Scientist: The target is a bacterial glutaredoxin: MIRLYQYDTCPYCQRVIRTIESLGLVLGKDVEYVEASYGTPGRAEVVKLGGQSQVPFLVDGTVQMYESADIISYLRSKYT

The starting antibody Fv, with heavy (HC) and light (LC) chains each numbered sequentially, is: VH: QVQLQESGPGLVKPSETLSLTCTVSGFSHSNYQDHWVRQAPGKGLEWLGVIGNGGRKNYNTPFTSRLTISVDTSKNQFSLKLSSVTAADTAVYYCARVEFAGLEHWGQGTLVTVSS VL: EIVLTQSPDFQSVTPKEKVTITCRASQSVENHLHWYQQKPDQSPKLLIKHAKKLESGIPSRFSGSGSGTDFTLTINSLEAEDAATYYCQQSKEFPVTFGQGTKLEIK

This is the structural model for those sequences.
Amino acid sequence: MIRLYQYDTCPYCQRVIRTIESLGLVLGKDVEYVEASYGTPGRAEVVKLGGQSQVPFLVDGTVQMYESADIISYLRSKYT
Amino acid sequence: QVQLQESGPGLVKPSETLSLTCTVSGFSHSNYQDHWVRQAPGKGLEWLGVIGNGGRKNYNTPFTSRLTISVDTSKNQFSLKLSSVTAADTAVYYCARVEFAGLEHWGQGTLVTVSS
Amino acid sequence: EIVLTQSPDFQSVTPKEKVTITCRASQSVENHLHWYQQKPDQSPKLLIKHAKKLESGIPSRFSGSGSGTDFTLTINSLEAEDAATYYCQQSKEFPVTFGQGTKLEIK
């Protein structure tokens, strides 16, 4: 299951979320959203895993990545 | 065209440090993980470790005290140091890069022999 | 640590036959399972990623199936050039692990 660290008002996060929806990924089966606005436990986890305080951030097994464009490319590579 | 090339000494004496460098060319993506994998003669593939974005490292359990993986982004290089080597460390050493999933890009491999 | 067990260790096969290689994980790796081909004196080459996704440039006679703990690599019509050792590899969690390998020879 993919974890996407994000927050609702993040425009770059919404680009990834729209891609997830367009690919037909099922929440709770294919993808989980983790709240990661500044100062949240999710943001602290992003820093621990990736080394930078930045969202959107994707975790899929041992794969981790920042940057919405790269995350979108990853999702399309995996699901199309 | 993405290319990875291992370089370093092919012969290392017991108790010394094995040191290899992987040079990457033809790659322009911002997210990737850089792995080292080895293969003893006639044996299977053994994962050694990885360095990823932000310098985060993971080493295979038997190597945690002896292995260092580092990166020099200005030179598009990443490196392996394995200290206190023995004959059991004789292997072909591969560098590899994950771009999306799986080890998509591999070097040609370099044989390192540990011998007196 | 997730152990991957391949079967068989060795198989002698006739060209144009269907070949099946299995990989079983000691715990679920979901779809984080990849297949590699290694010919003598060559680097491994990625064939299949995420259990089922054929890597660009790989012939369509190769396919992958499975999820969770049980995975299969299939060569639908074996060619002589497919004589190689095949490895599965999981990327669900660290440490990354490989199967022990399956060697295919042409009979």

Colleague: Every structure and outcome we discuss comes from computational prediction rather than measurement.

Scientist: HC R56, in CDR-H2, hydrogen-bonds to the target's K48 backbone and rests against its L49. What does HC R56→K do?

Colleague: It ranks about the same, so the starting design remains the incumbent. Lysine keeps the K48 bond without the L49 packing, which suggests that packing matters little.

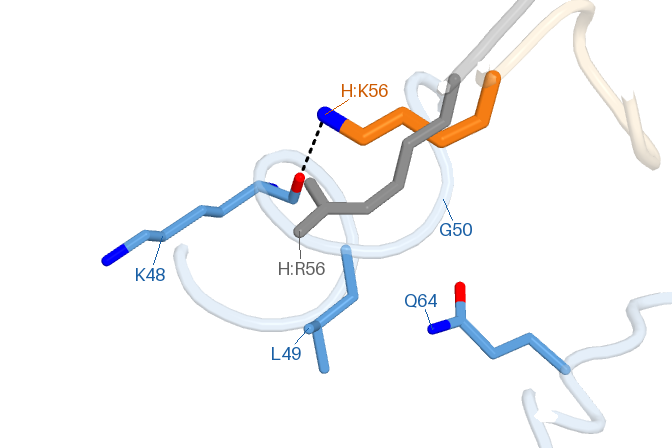
HC R56→K beside K48, L49, G50 and Q64, with the old side chain gray, the new orange and target residues blue. Dashes in these pictures mark polar contacts in a single prediction; only those that persist from model to model count as bonds in the text.

Scientist: What about HC S30→K, HC Q33→Y and LC K92→Q together? The serine hydrogen-bonds to target D70, the glutamine to the T62 backbone, and the lysine grazes G61 and T62.

Colleague: That variant is inferior by the score. HC K30 loses the D70 bond, HC Y33 bonds to the target's Q64 backbone instead, and LC Q92 stays peripheral. HC N31 also loses its bond to target Y66. Disturbed hydrogen bonding may be responsible, but no mutation is isolated.

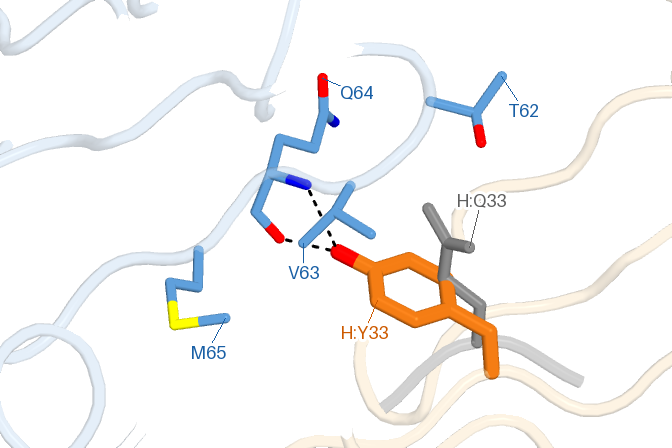
HC Q33→Y with target T62, V63, Q64 and M65.

Scientist: And HC S30→Y, HC N31→I and LC K92→N? HC N31 lies against target M65 and hydrogen-bonds to D70 and the Y66 backbone.

Colleague: This ranks worse. Isoleucine contacts target M65 and D70, but both CDR-H1 positions lose their hydrogen bonds, plausibly the cost, since LC 92 remains marginal.

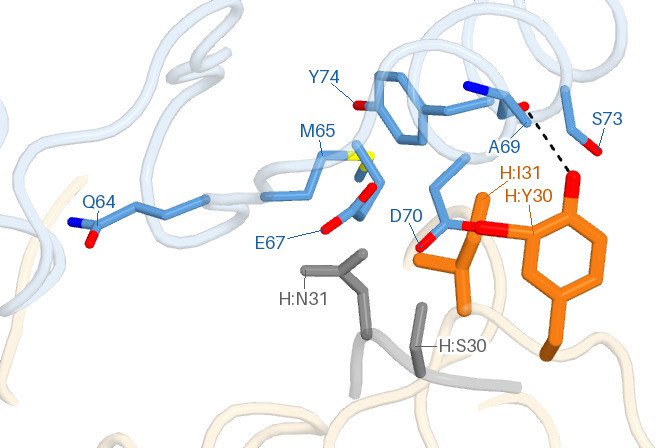
HC N31→I and S30→Y near target M65, D70 and S73.

Scientist: LC F94, in CDR-L3, sits against target T62. How does LC F94→W fare?

Colleague: By the model it is more likely to bind, and it becomes the incumbent. Tryptophan meets the same threonine, and its larger ring may cover it more fully.

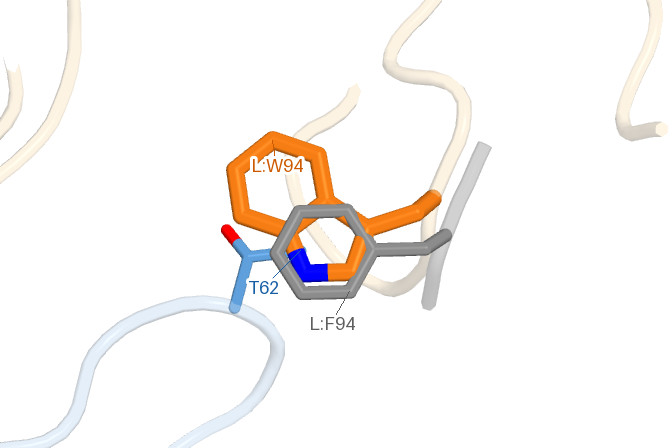
LC F94→W with target T62.

Scientist: Suppose we take HC Q33→F, replacing the glutamine bonded to the target's T62 backbone.

Colleague: It ranks far worse. Phenylalanine only brushes target T62 and Q64. Its ring cannot replace the amide's hydrogen bond, probably leaving a backbone group unpartnered.

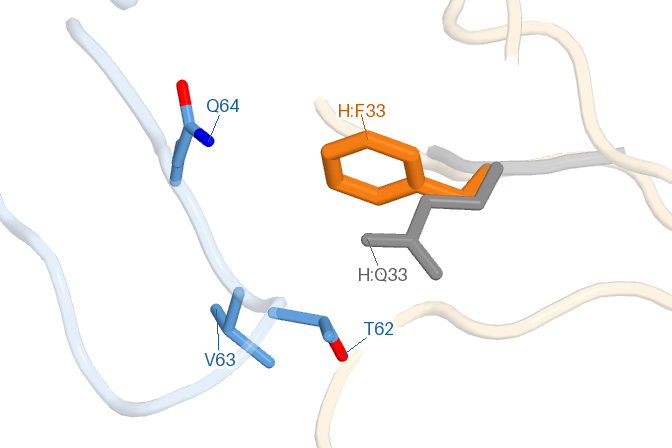
HC Q33→F beside target T62, V63 and Q64.

Scientist: HC F100, in CDR-H3, lies across the target's helical S73, Y74 and S77. What happens with HC F100→L?

Colleague: The score is essentially unchanged, and phenylalanine stays. Leucine retains only the contact with target Y74, so hydrophobic packing there may be enough.

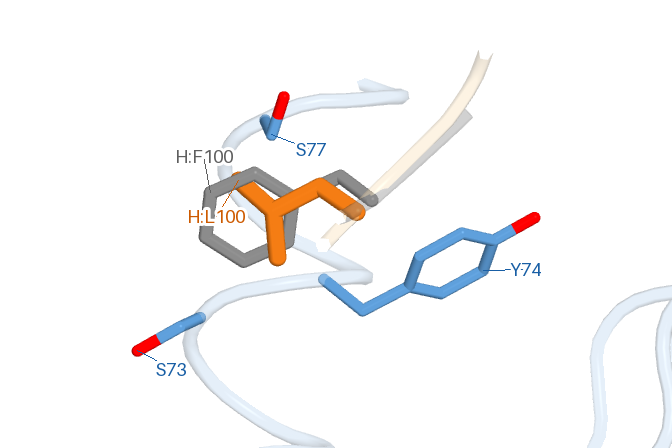
HC F100→L with target S73, Y74 and S77.

Scientist: In the incumbent, HC R56 just skims target L49. What about HC R56→M?

Colleague: It ranks level and is not adopted. Methionine lightly contacts target L49 and Q64, so the positive charge appears dispensable.

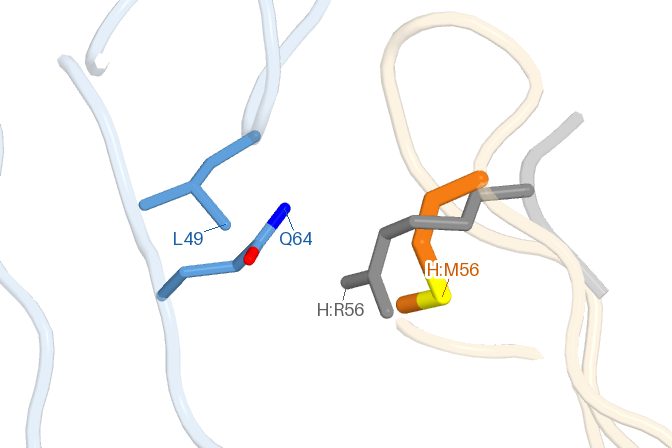
HC R56→M near target L49 and Q64.

Scientist: LC K53, in CDR-L2, hydrogen-bonds to the target's T80 backbone. And LC K53→S?

Colleague: The model makes that less likely to bind. Serine merely grazes target K78 and is presumably too short to reach the terminal backbone.

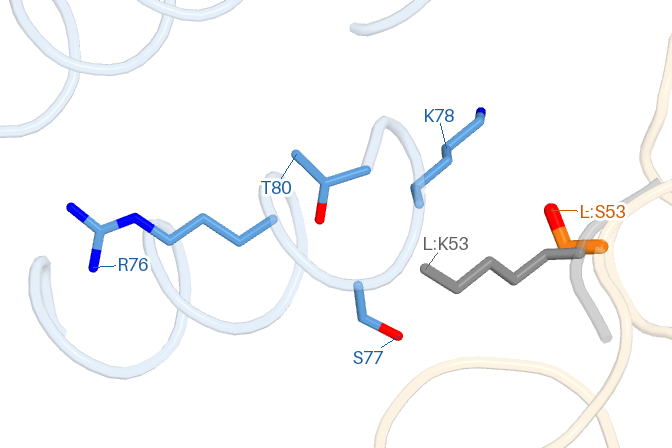
LC K53→S with target R76, S77, K78 and T80.

Scientist: How does LC W94→H do, changing the ring that covers target T62?

Colleague: It is far inferior by the score. Histidine still rests on that threonine, so the contacts alone don't explain the drop. A smaller, more polar ring may bury less nonpolar surface.

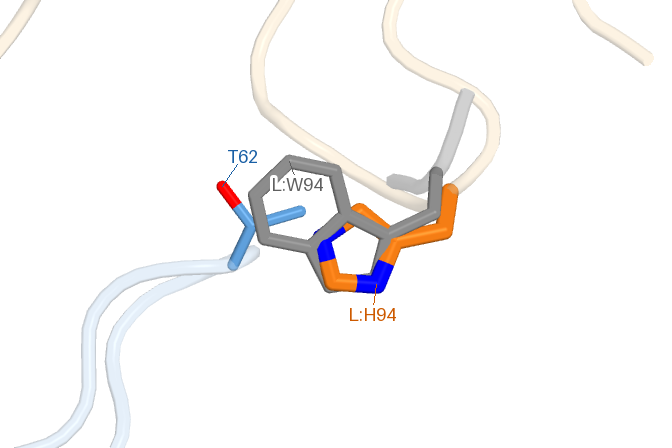
LC W94→H beside target T62.

Scientist: Consider HC R56→N, LC K53→V and LC S91→D. The arginine skims target L49, the lysine bonds to T80, and the serine uses its backbone to bond to T62.

Colleague: Together they rank about the same, so the incumbent stands. Asparagine bonds to the target's K48 and L49 backbones, valine loses the T80 bond, and aspartate preserves the T62 bonds. A gain may be offsetting a loss.

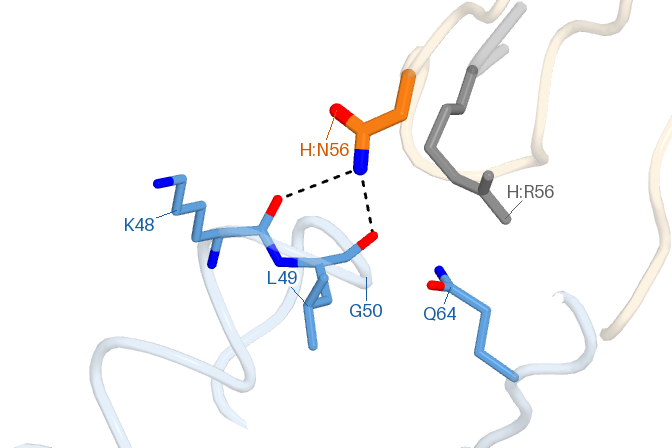
HC R56→N with target K48, L49, G50 and Q64.

Scientist: LC E30, in CDR-L1, hydrogen-bonds to the backbone of target M1. What follows from LC E30→V?

Colleague: The variant ranks worse. Valine makes no lasting target contact, suggesting that reaching the amino terminus takes a longer, polar side chain.

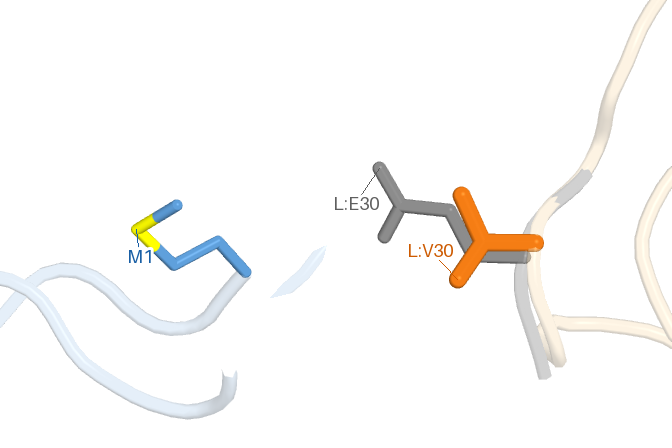
LC E30→V near target M1.

Scientist: What about HC N31→L alone, where asparagine engages target M65, Y66 and D70?

Colleague: It is much less likely to bind, by the model. Leucine keeps the M65 packing but loses the bonds to target Y66 and D70. Since the side chains are similar in size, the amide's polarity is probably what matters.

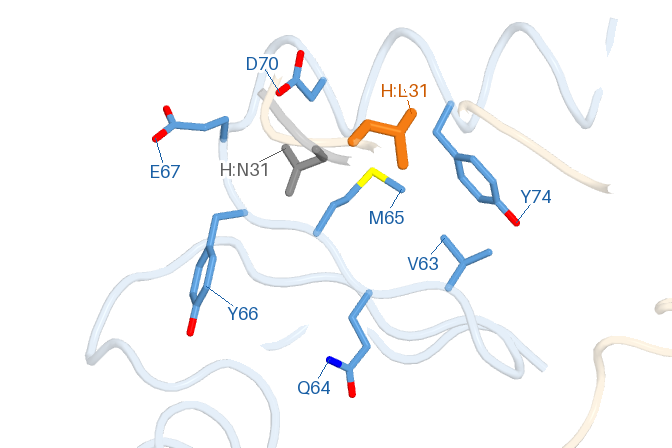
HC N31→L among target residues including M65, Y66 and D70.

Scientist: Now HC N53→D, HC F100→N and LC S91→M. The old residues respectively brush target Q64, cover the helix around Y74, and bond to T62.

Colleague: By the score, this is inferior. HC D53 has no persistent contact, and LC M91 keeps the backbone bonds. HC N100 meets target Y74 and bonds to S77 but covers less of the helix. Lost hydrophobic surface could contribute, though the mutations aren't separated.

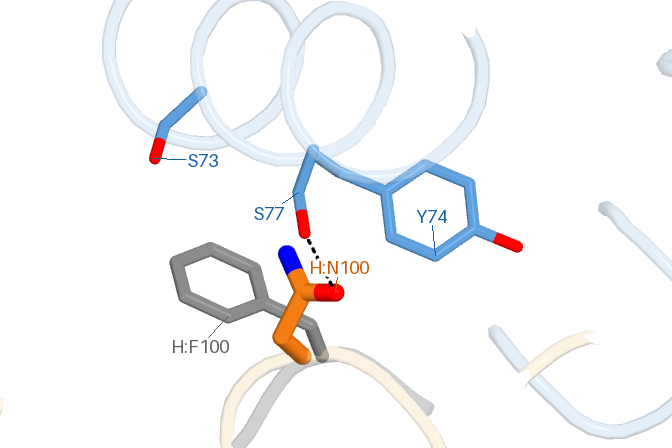
HC F100→N with target S73, Y74 and S77.

Scientist: And HC N53→Q, lengthening the amide that brushes target Q64?

Colleague: The ranking hardly moves, so asparagine stays. Glutamine grazes target Q64 and M65, apparently too lightly to matter.

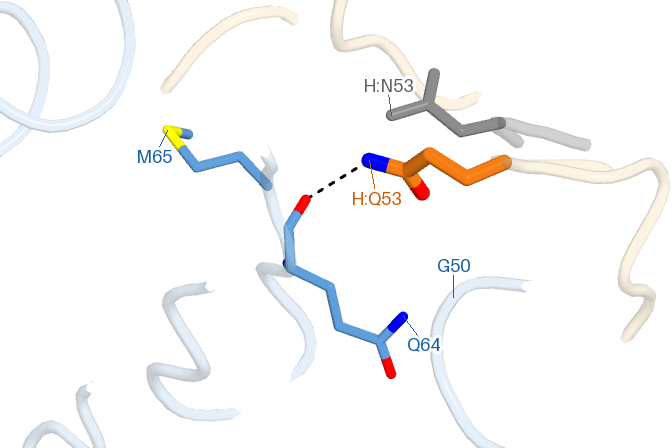
HC N53→Q near target G50, Q64 and M65.

Scientist: Take HC S30→K, LC N31→D and LC H32→N. The serine bonds to target D70, the asparagine skims K78, and the histidine bonds to D60 while resting against D60 and G61.

Colleague: That variant is superior by the score and becomes the incumbent. LC D31 forms a salt bridge with target K78, despite lying near the similarly charged D60. LC N32 keeps the D60 bond without the packing. HC K30 loses its bond to target D70, and HC N31 its bond to Y66. The salt bridge may outweigh these losses, but credit belongs to the set.

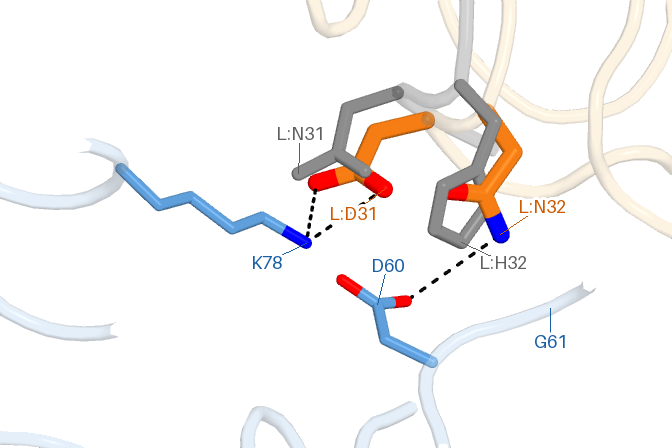
LC H32→N and N31→D with target D60, G61 and K78.

Scientist: What about HC F100→H with the reversions LC D31→N and LC W94→F? Those positions hold the target's Y74 helix, K78 and T62, respectively.

Colleague: It ranks worse. Histidine retains only the Y74 contact, asparagine trades the salt bridge for packing and a backbone bond to target K78, and phenylalanine still meets T62. Other hydrogen bonds shift too. Phenylalanine already trailed tryptophan at LC 94, so it probably contributes, but the others may as well.

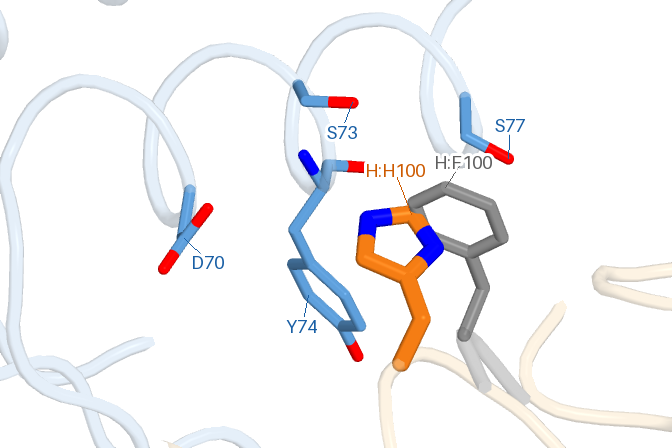
HC F100→H beside target D70, S73, Y74 and S77.

Scientist: LC S91 bonds through its backbone to target T62. What does LC S91→Q do?

Colleague: By the model it is about as likely to bind, and serine stays. The backbone bonds persist, which probably explains the tolerance. LC K49 gains a bond to target S77 and LC H50 contacts target Y74, without evident benefit.

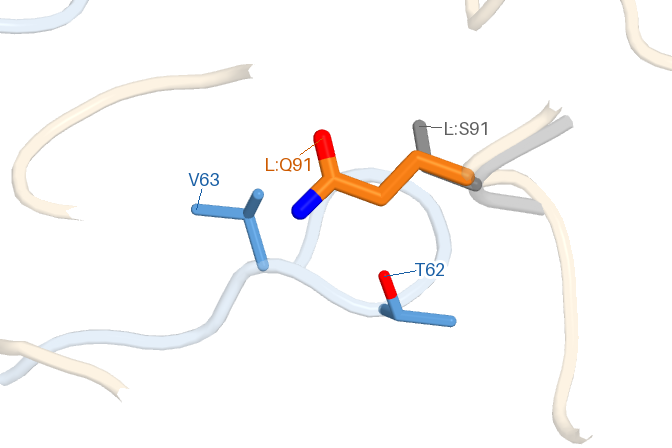
LC S91→Q with target T62 and V63.

Scientist: HC G54, in CDR-H2, has no consistent target contact. And HC G54→N?

Colleague: It ties by the score and is not kept. Asparagine brushes target G50 while HC R56 loses its packing there, perhaps an even exchange.

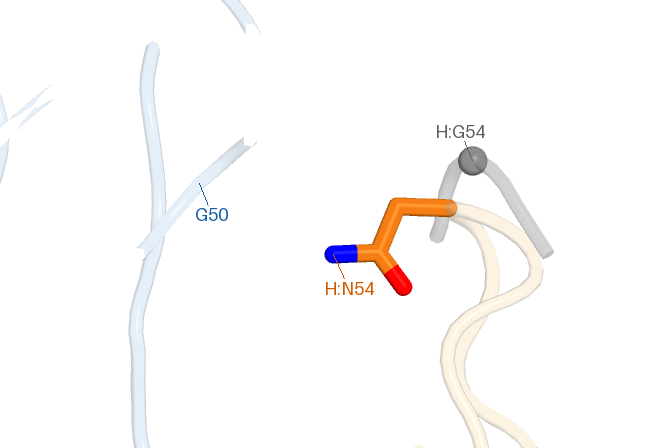
HC G54→N near target G50.

Scientist: Which design ranks best overall?

Colleague: The incumbent carrying HC S30→K, LC N31→D, LC H32→N and LC F94→W. It ranks far better than the start, and its interface is predicted confidently. Its sequence is: VH: QVQLQESGPGLVKPSETLSLTCTVSGFSHKNYQDHWVRQAPGKGLEWLGVIGNGGRKNYNTPFTSRLTISVDTSKNQFSLKLSSVTAADTAVYYCARVEFAGLEHWGQGTLVTVSS VL: EIVLTQSPDFQSVTPKEKVTITCRASQSVEDNLHWYQQKPDQSPKLLIKHAKKLESGIPSRFSGSGSGTDFTLTINSLEAEDAATYYCQQSKEWPVTFGQGTKLEIK

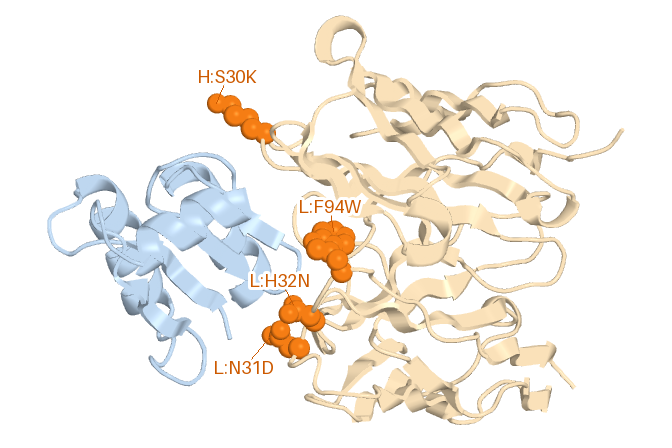
The whole final complex, with the target pale blue, the binder pale orange, and side chains that differ from the start as orange spheres.

Scientist: So what does this target want from a binder?

Colleague: The predictions favor hydrogen-bonding amides at HC 31 and HC 33, facing target D70 and the T62 backbone. They prefer tryptophan at LC 94 over target T62, and a hydrophobic residue, phenylalanine or leucine, at HC 100 against Y74. Long polar side chains, LC E30 and LC K53, reach the target's termini. LC D31 near target K78 and LC N32 near D60 are favored as a set with HC K30.

HC 53, HC 54, HC 56 and LC 91 appear more tolerant. The predictions argue most strongly against hydrophobic replacements for the CDR-H1 amides and histidine at LC 94, and also against shortening LC E30 or LC K53 alone.